# Fitting a minibinder to a pentapeptide repeat protein

How can one small protein cover oily side chains while also satisfying the charges beside them? That is the problem posed by this site on a pentapeptide repeat-containing protein from Actinomycetes, where methionines and phenylalanines share the surface with arginines and aspartates. The binder has 72 residues and meets the site with two helices and a loop.

Target sequence: MFAVFNVVRELHELLWYLREAVELEAGRGLRAELLAAREKTERLADSDAETLRGLDVTPHWQETNALLIRVSEAVRGKGRNLRGADLMGKHFRGADLRRANLRGAYLIGADLRGADLGLADLIGADLRGADLRGADLGTALFVTQPQLDAAKGDSSTTLSRWLTPPAHWAA

Starting binder: MKTKREKVLELINEFDRDMEETAKRYVERNYEKNGGKLSLGEISKLYDKIAKYIAKYEQFLIEKILKILKED

Predicted structure:
Amino acid sequence: MFAVFNVVRELHELLWYLREAVELEAGRGLRAELLAAREKTERLADSDAETLRGLDVTPHWQETNALLIRVSEAVRGKGRNLRGADLMGKHFRGADLRRANLRGAYLIGADLRGADLGLADLIGADLRGADLRGADLGTALFVTQPQLDAAKGDSSTTLSRWLTPPAHWAA
Amino acid sequence: MKTKREKVLELINEFDRDMEETAKRYVERNYEKNGGKLSLGEISKLYDKIAKYIAKYEQFLIEKILKILKED
Repeated sequence: MFAVFNVVRELHELLWYLREAVELEAGRGLRAELLAAREKTERLADSDAETLRGLDVTPHWQETNALLIRVSEAVRGKGRNLRGADLMGKHFRGADLRRANLRGAYLIGADLRGADLGLADLIGADLRGADLRGADLGTALFVTQPQLDAAKGDSSTTLSRWLTPPAHWAA
Repeated sequence: MKTKREKVLELINEFDRDMEETAKRYVERNYEKNGGKLSLGEISKLYDKIAKYIAKYEQFLIEKILKILKED
């Protein structure tokens, strides 16, 4: 049963990313593929527990991630490539990180105060303990609520309309 | 002679293993209590409870991480 729990969690994460990707102008040339991926992900997520028990989601996840990478490249253009970079504890206060590829970056404890993360791709980035006070994530790509919940921020942190400031940011 | 990076990654790996094991036991216990079945609605409720539990303990992990990263 835990395997079904994990598959459901992964499918909902994909739906979160696809909801954003379908709406991005720069991804318009990929729209048919993105809609097909969203429809397939929705069908799988609506499956009963017994069907999900036998499901290997990995091929679908890999295909969908490949589409999301292409969307990211179309949106970001020629931003810095920091994919998978070890940025633990690094000092990025006030940094220009617009359009950066931060997919899977280790931003654990990084100082991002006042950083501009416009159009940066943060899919899979580890933001545990990162300081986002004053940072602009208003147009950052593929940010999830758990990533924000693990970070430090406040009322000066700019978020997209789809995200909610974590309760602990009010303290 | 561990680096700050090594200390932090060890804490994260231990936390992640502990949370996964806790989640697994919680899901399996609820599966047994429900006569060996769980609806998608029940899975969603379990997810919410597990996520809240993880978030609470993650704040303690983050405090430890930041303390290590401030060391000289």

All structures and outcomes here reflect a prediction model's view of the interface, and none comes from an experiment. Each trial changes two binder residues in the parent sequence, the best design up to that point.

## Trial 1

Problem: What follows from Ile12Val in helix 1 and Ala55Thr in helix 2?

Solution: The design ranks higher and becomes the parent sequence. Ile12 rests against target Ile108 and Arg128, whereas the smaller valine only grazes them and Asp126. Thr55 brushes target Asp149, where alanine has no steady partner. Binder Glu28 also gains a hydrogen bond to the backbone of target Phe2. The contacts do not reveal which change helps.

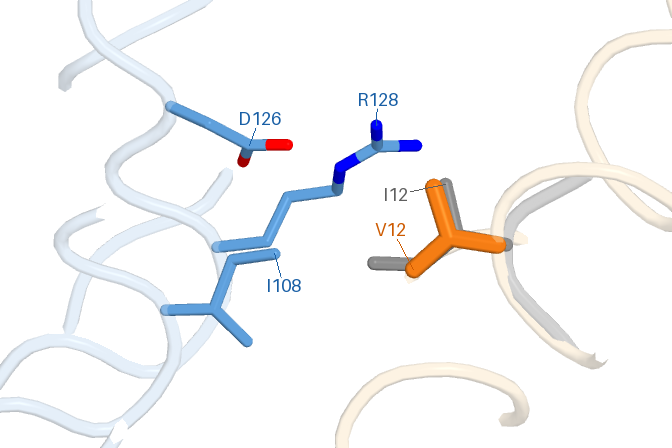
Ile12Val beside target Ile108, Asp126 and Arg128, with the old side chain gray, the new one orange and target residues blue. In every panel, a dashed line is a polar contact in that particular model; only those that persist from model to model count as bonds in the text.

## Trial 2

Problem: How does the binder fare with Asp16Gln in helix 1 and Leu38Val in the loop?

Solution: It ranks far lower, and no reliable complex is predicted. In the parent sequence, Asp16 forms a salt bridge with target Arg128, and Leu38 lies against target Met1. Glutamine lacks the charge and valine has less reach, so either could be responsible.

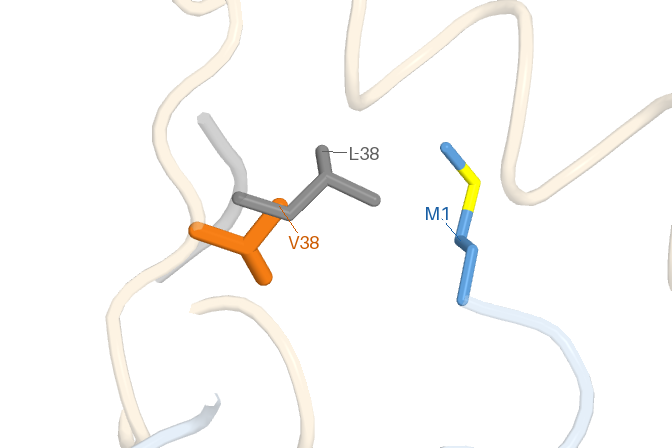
Leu38Val with target Met1.

## Trial 3

Problem: What do Val27Leu in helix 1 and Leu69Thr in helix 2 bring?

Solution: The result is far inferior by the score, with the binder's placement uncertain. Val27 nestles among target Met1, Phe2 and Phe5, while Leu69 skims target Gly89, Ile108 and Gly109. Leucine adds bulk at one site and threonine adds polarity at the other, and their effects cannot be separated here.

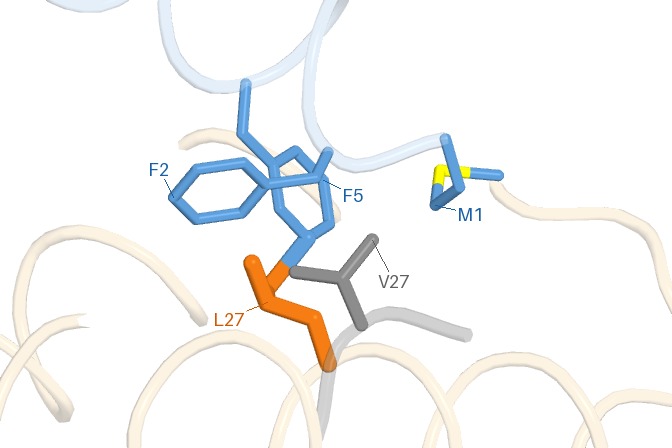
Val27Leu among target Met1, Phe2 and Phe5.

## Trial 4

Problem: What happens with Leu38His in the loop and Ile62Glu in helix 2?

Solution: This pair ranks much lower and yields no dependable pose. Both changes replace a hydrocarbon contact with a polar group: Leu38 touches target Met1, and Ile62 covers target Arg128, Gly129 and Ala150. Glutamate might pair with the arginine, but burying its charge could be costly.

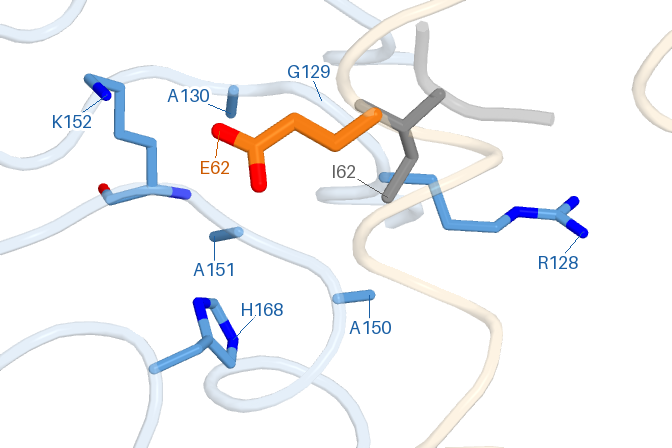
Ile62Glu and its target surroundings, including Arg128, Gly129 and Ala150.

## Trial 5

Problem: Where do Leu40Ile and Glu58Ala, both in helix 2, leave the design?

Solution: They leave it far inferior by the score. Ile40 keeps leucine's contact with target Asp48 and adds Ser47. Ala58, however, gives up glutamate's packing and salt bridge with target Arg128. Binder Ile62 also leaves that arginine, and binder Gln59 loses its hydrogen bond to the backbone of target Asp149. The missing charge is the likelier cause, though it is not tested alone.

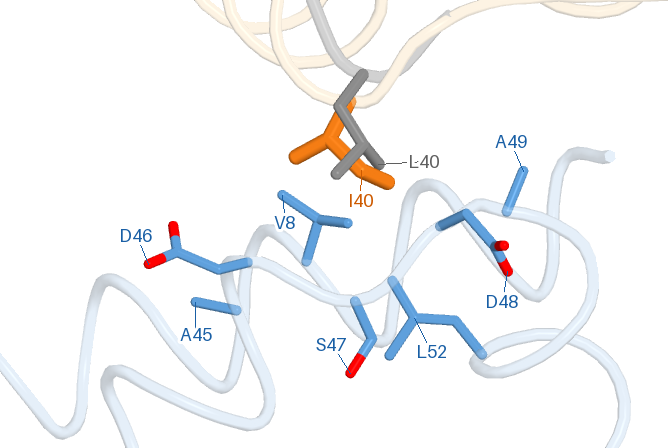
Leu40Ile near target residues including Ser47 and Asp48.

## Trial 6

Problem: What is the effect of Lys24Asp and Val27Leu in helix 1?

Solution: The variant ranks higher, and both changes are carried forward. The pose shifts. Where Lys24 leans on target Phe2, Asp24 touches Phe5 and hydrogen-bonds to the backbone of Val4 and Phe5. A carboxylate suits the exposed amide hydrogens at the start of a helix, which may explain the gain.

Residue 27 moves from target Met1, Phe2 and Phe5 to Val4, Phe5 and Val8, and binder Glu20 gains a salt bridge with target Arg9. Leu27 is evidently acceptable alongside Asp24, so the drop in trial 3 may reflect Thr69 or the different context.

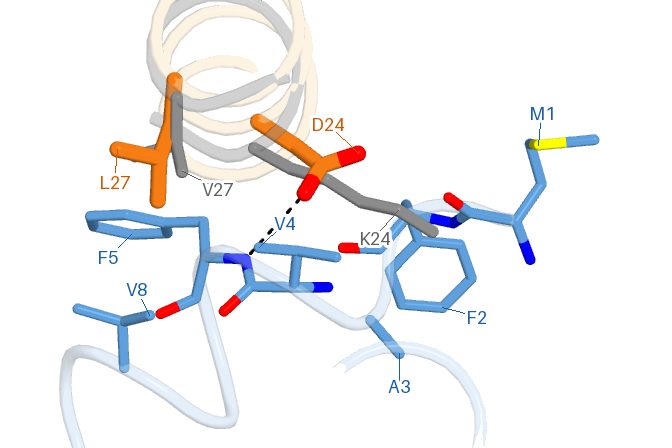
Lys24Asp and Val27Leu beside target Met1 through Phe5 and Val8, with the old binder overlaid on the new pose.

## Trial 7

Problem: How do Gln59Glu and Leu66Val in helix 2 compare with the parent sequence?

Solution: Together they rank lower. Gln59 lightly touches target Asp149 and His168, and Leu66 grazes target Gly109 and Gly129. Neither replacement keeps a steady contact. Glutamate may be repelled by the aspartate, and valine may be too short to reach the glycines.

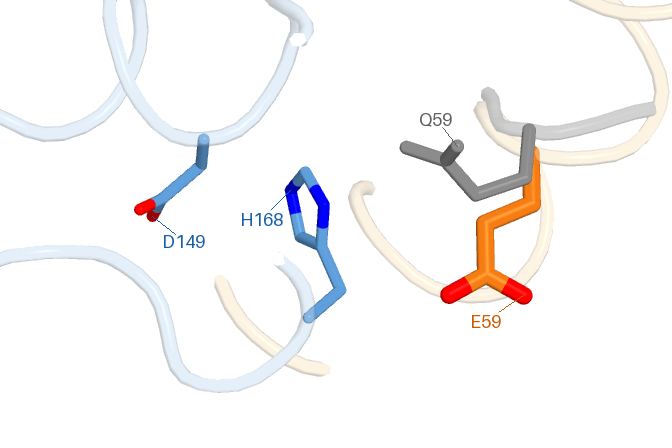
Gln59Glu near target Asp149 and His168.

## Trial 8

Problem: What comes of Val8Met and Asp16Gln in helix 1?

Solution: The design ranks far lower, and the model cannot place it confidently. Binder Val8 fits against target Met88 and Ile108, where a longer methionine might crowd. Gln16 again removes a charge facing target Arg128, and the repeat of trial 2's outcome casts suspicion on this shared change.

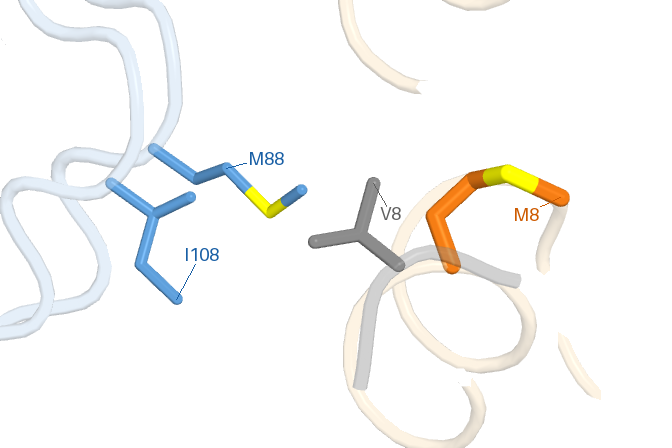
Val8Met beside target Met88 and Ile108.

## Trial 9

Problem: How does helix 2 respond to Leu40Ala and Ala51Met?

Solution: The new design is superior by the score and takes over as the parent sequence. Leu40 contacts target Ala45, while Ala40 sits against Asp46 and Ser47. Met51 reaches target Phe5, with which Ala51 has no steady contact, and its flexible, nonpolar chain suits an aromatic ring. Binder Asp24 adds a hydrogen bond to the backbone of target Ala3, although binder Glu20 loses its salt bridge. Closer packing plausibly helps, but neither change can claim sole credit.

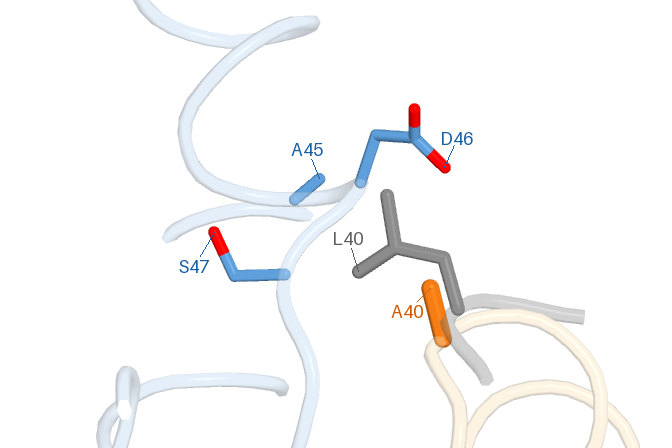
Leu40Ala beside target Ala45, Asp46 and Ser47, with the old binder overlaid on the new pose.

## Trial 10

Problem: What do Ile62Val and Lys70Asn do in helix 2?

Solution: The ranking is about level, so the parent sequence stays. Val62 retains the contact with target Arg128 and trades Ala150 for Gly129. Neither lysine nor asparagine at position 70 steadily touches the target. Set beside trial 4, this suggests that position 62 tolerates trimming if it remains nonpolar.

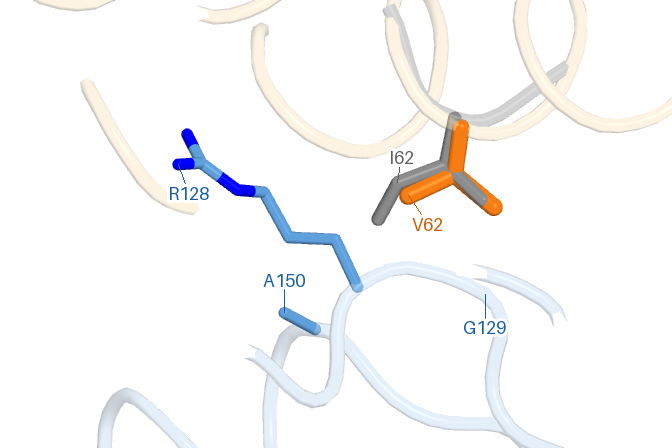
Ile62Val with target Arg128, Gly129 and Ala150.

## Trial 11

Problem: What results from Leu27Asp and Tyr31Asp in helix 1?

Solution: The variant is markedly inferior by the score. Leu27 covers target Phe2, Val4 and Phe5, and Tyr31 covers Phe2 and Ala49. Both aspartates form salt bridges with target Arg53, but of those earlier contacts only Val4 remains. The new ion pairs apparently cannot repay the loss of hydrophobic packing.

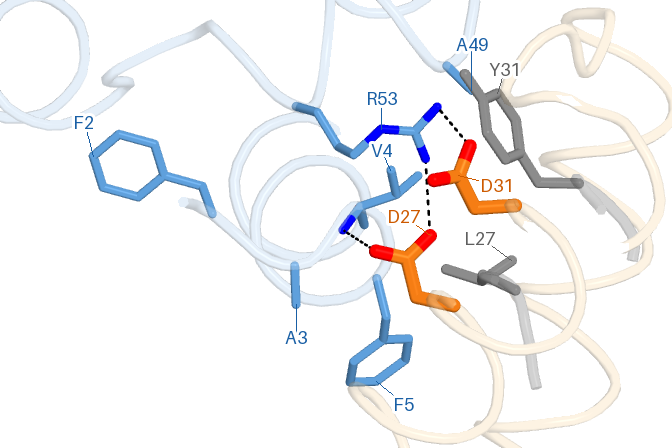
Leu27Asp and Tyr31Asp amid target residues including Phe2, Val4, Phe5, Ala49 and Arg53.

## Trial 12

Problem: How does the design fare with Asp16Ser and Glu28Asn in helix 1?

Solution: It ranks far lower. Ser16 merely brushes target Arg128, with no salt bridge, and Asn28 loses glutamate's contact with target Phe2. All three variants lacking Asp16 fall steeply, which implicates that aspartate, although each carries a second change.

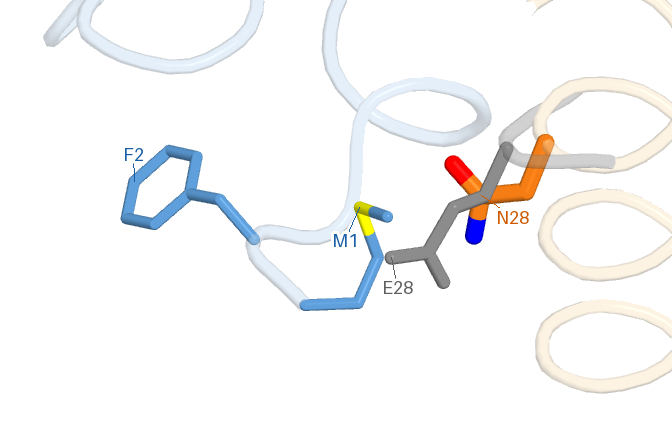
Glu28Asn near target Met1 and Phe2.

## Trial 13

Problem: What happens when Glu20Lys and Glu28Lys reverse two charges in helix 1?

Solution: The score barely moves, and the parent sequence is retained. Glu20 touches target Met1, Phe5 and Asn6 and hydrogen-bonds to Asn6, whereas Lys20 only rests against Asn6. Lys28 still meets target Phe2, presumably through its long carbon chain. Binder Tyr31 gains a hydrogen bond to target Arg53, perhaps offsetting the losses. Neither negative charge seems essential.

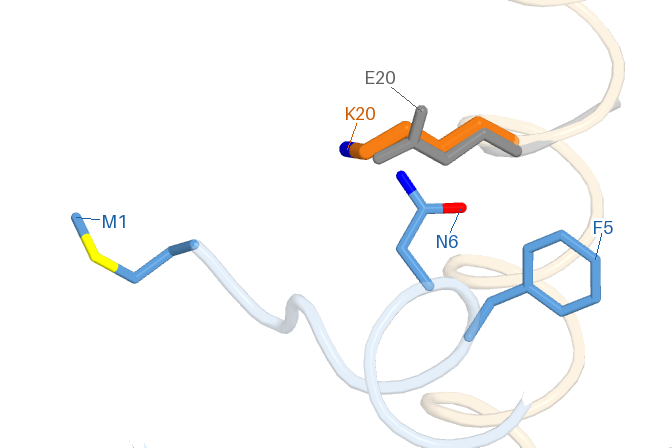
Glu20Lys with target Met1, Phe5 and Asn6.

## Trial 14

Problem: What is the outcome of Glu20Leu in helix 1 with Thr55Asn in helix 2?

Solution: The two designs rank roughly equal, and neither change is kept. Leu20 lies against target Phe5 and Asn6 but drops the Met1 contact and the hydrogen bond. Asn55 touches target Asp149 more lightly than threonine does. Both positions appear permissive.

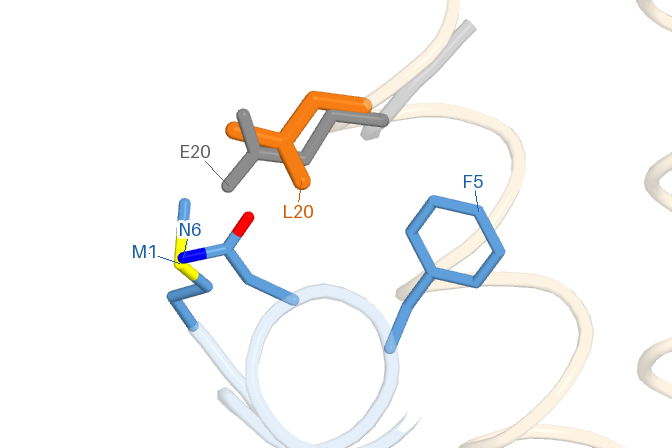
Glu20Leu with target Met1, Phe5 and Asn6.

## Trial 15

Problem: What follows from Asp24Glu in helix 1 and Lys52Leu in helix 2?

Solution: The variant is essentially tied with the parent sequence, which remains in place. Glu24 preserves aspartate's hydrogen bonds to the backbone of target Ala3, Val4 and Phe5, and extends its packing to Val4 and Phe5. The carboxylate probably matters more than chain length. Position 52 has no steady target contact with either side chain.

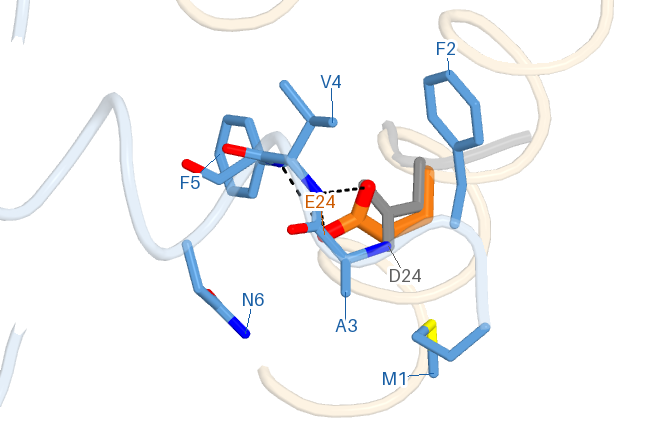
Asp24Glu beside target Met1 through Asn6.

## What the target asks of a binder

The best design comes from trial 9 and carries Ile12Val, Lys24Asp, Val27Leu, Leu40Ala, Ala51Met and Ala55Thr. It ranks far higher than the start, and its interface is predicted with confidence.

Final binder: MKTKREKVLELVNEFDRDMEETADRYLERNYEKNGGKLSAGEISKLYDKIMKYITKYEQFLIEKILKILKED

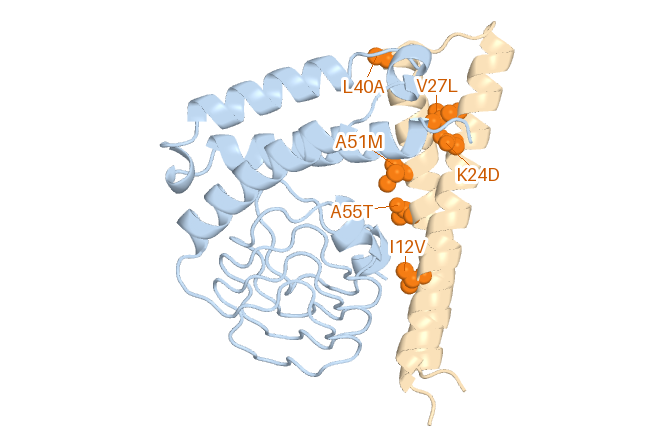
The final complex, with the target pale blue, the binder pale orange and the side chains that differ from the start shown as orange spheres.

The predictions favor acidic side chains at three binder positions: Asp16 and Glu58 to pair with target Arg128, and aspartate or glutamate at 24 to meet the backbone of target Ala3 through Phe5. They also favor hydrophobic cover for target Phe2 and Phe5, supplied by binder Leu27, Tyr31 and Met51, and isoleucine or valine at binder position 62 beside target Arg128. In the final model, binder Val8, Leu9 and Leu69 cover target Met88, and binder Leu38 meets target Ala49. Binder positions 20, 52, 55 and 70 look more forgiving.

The predictions argue against neutralizing binder position 16 or 58, and against placing acids at 27 and 31, 59 or 62, even where a salt bridge is on offer. Since every trial pairs two changes, these preferences remain inferences.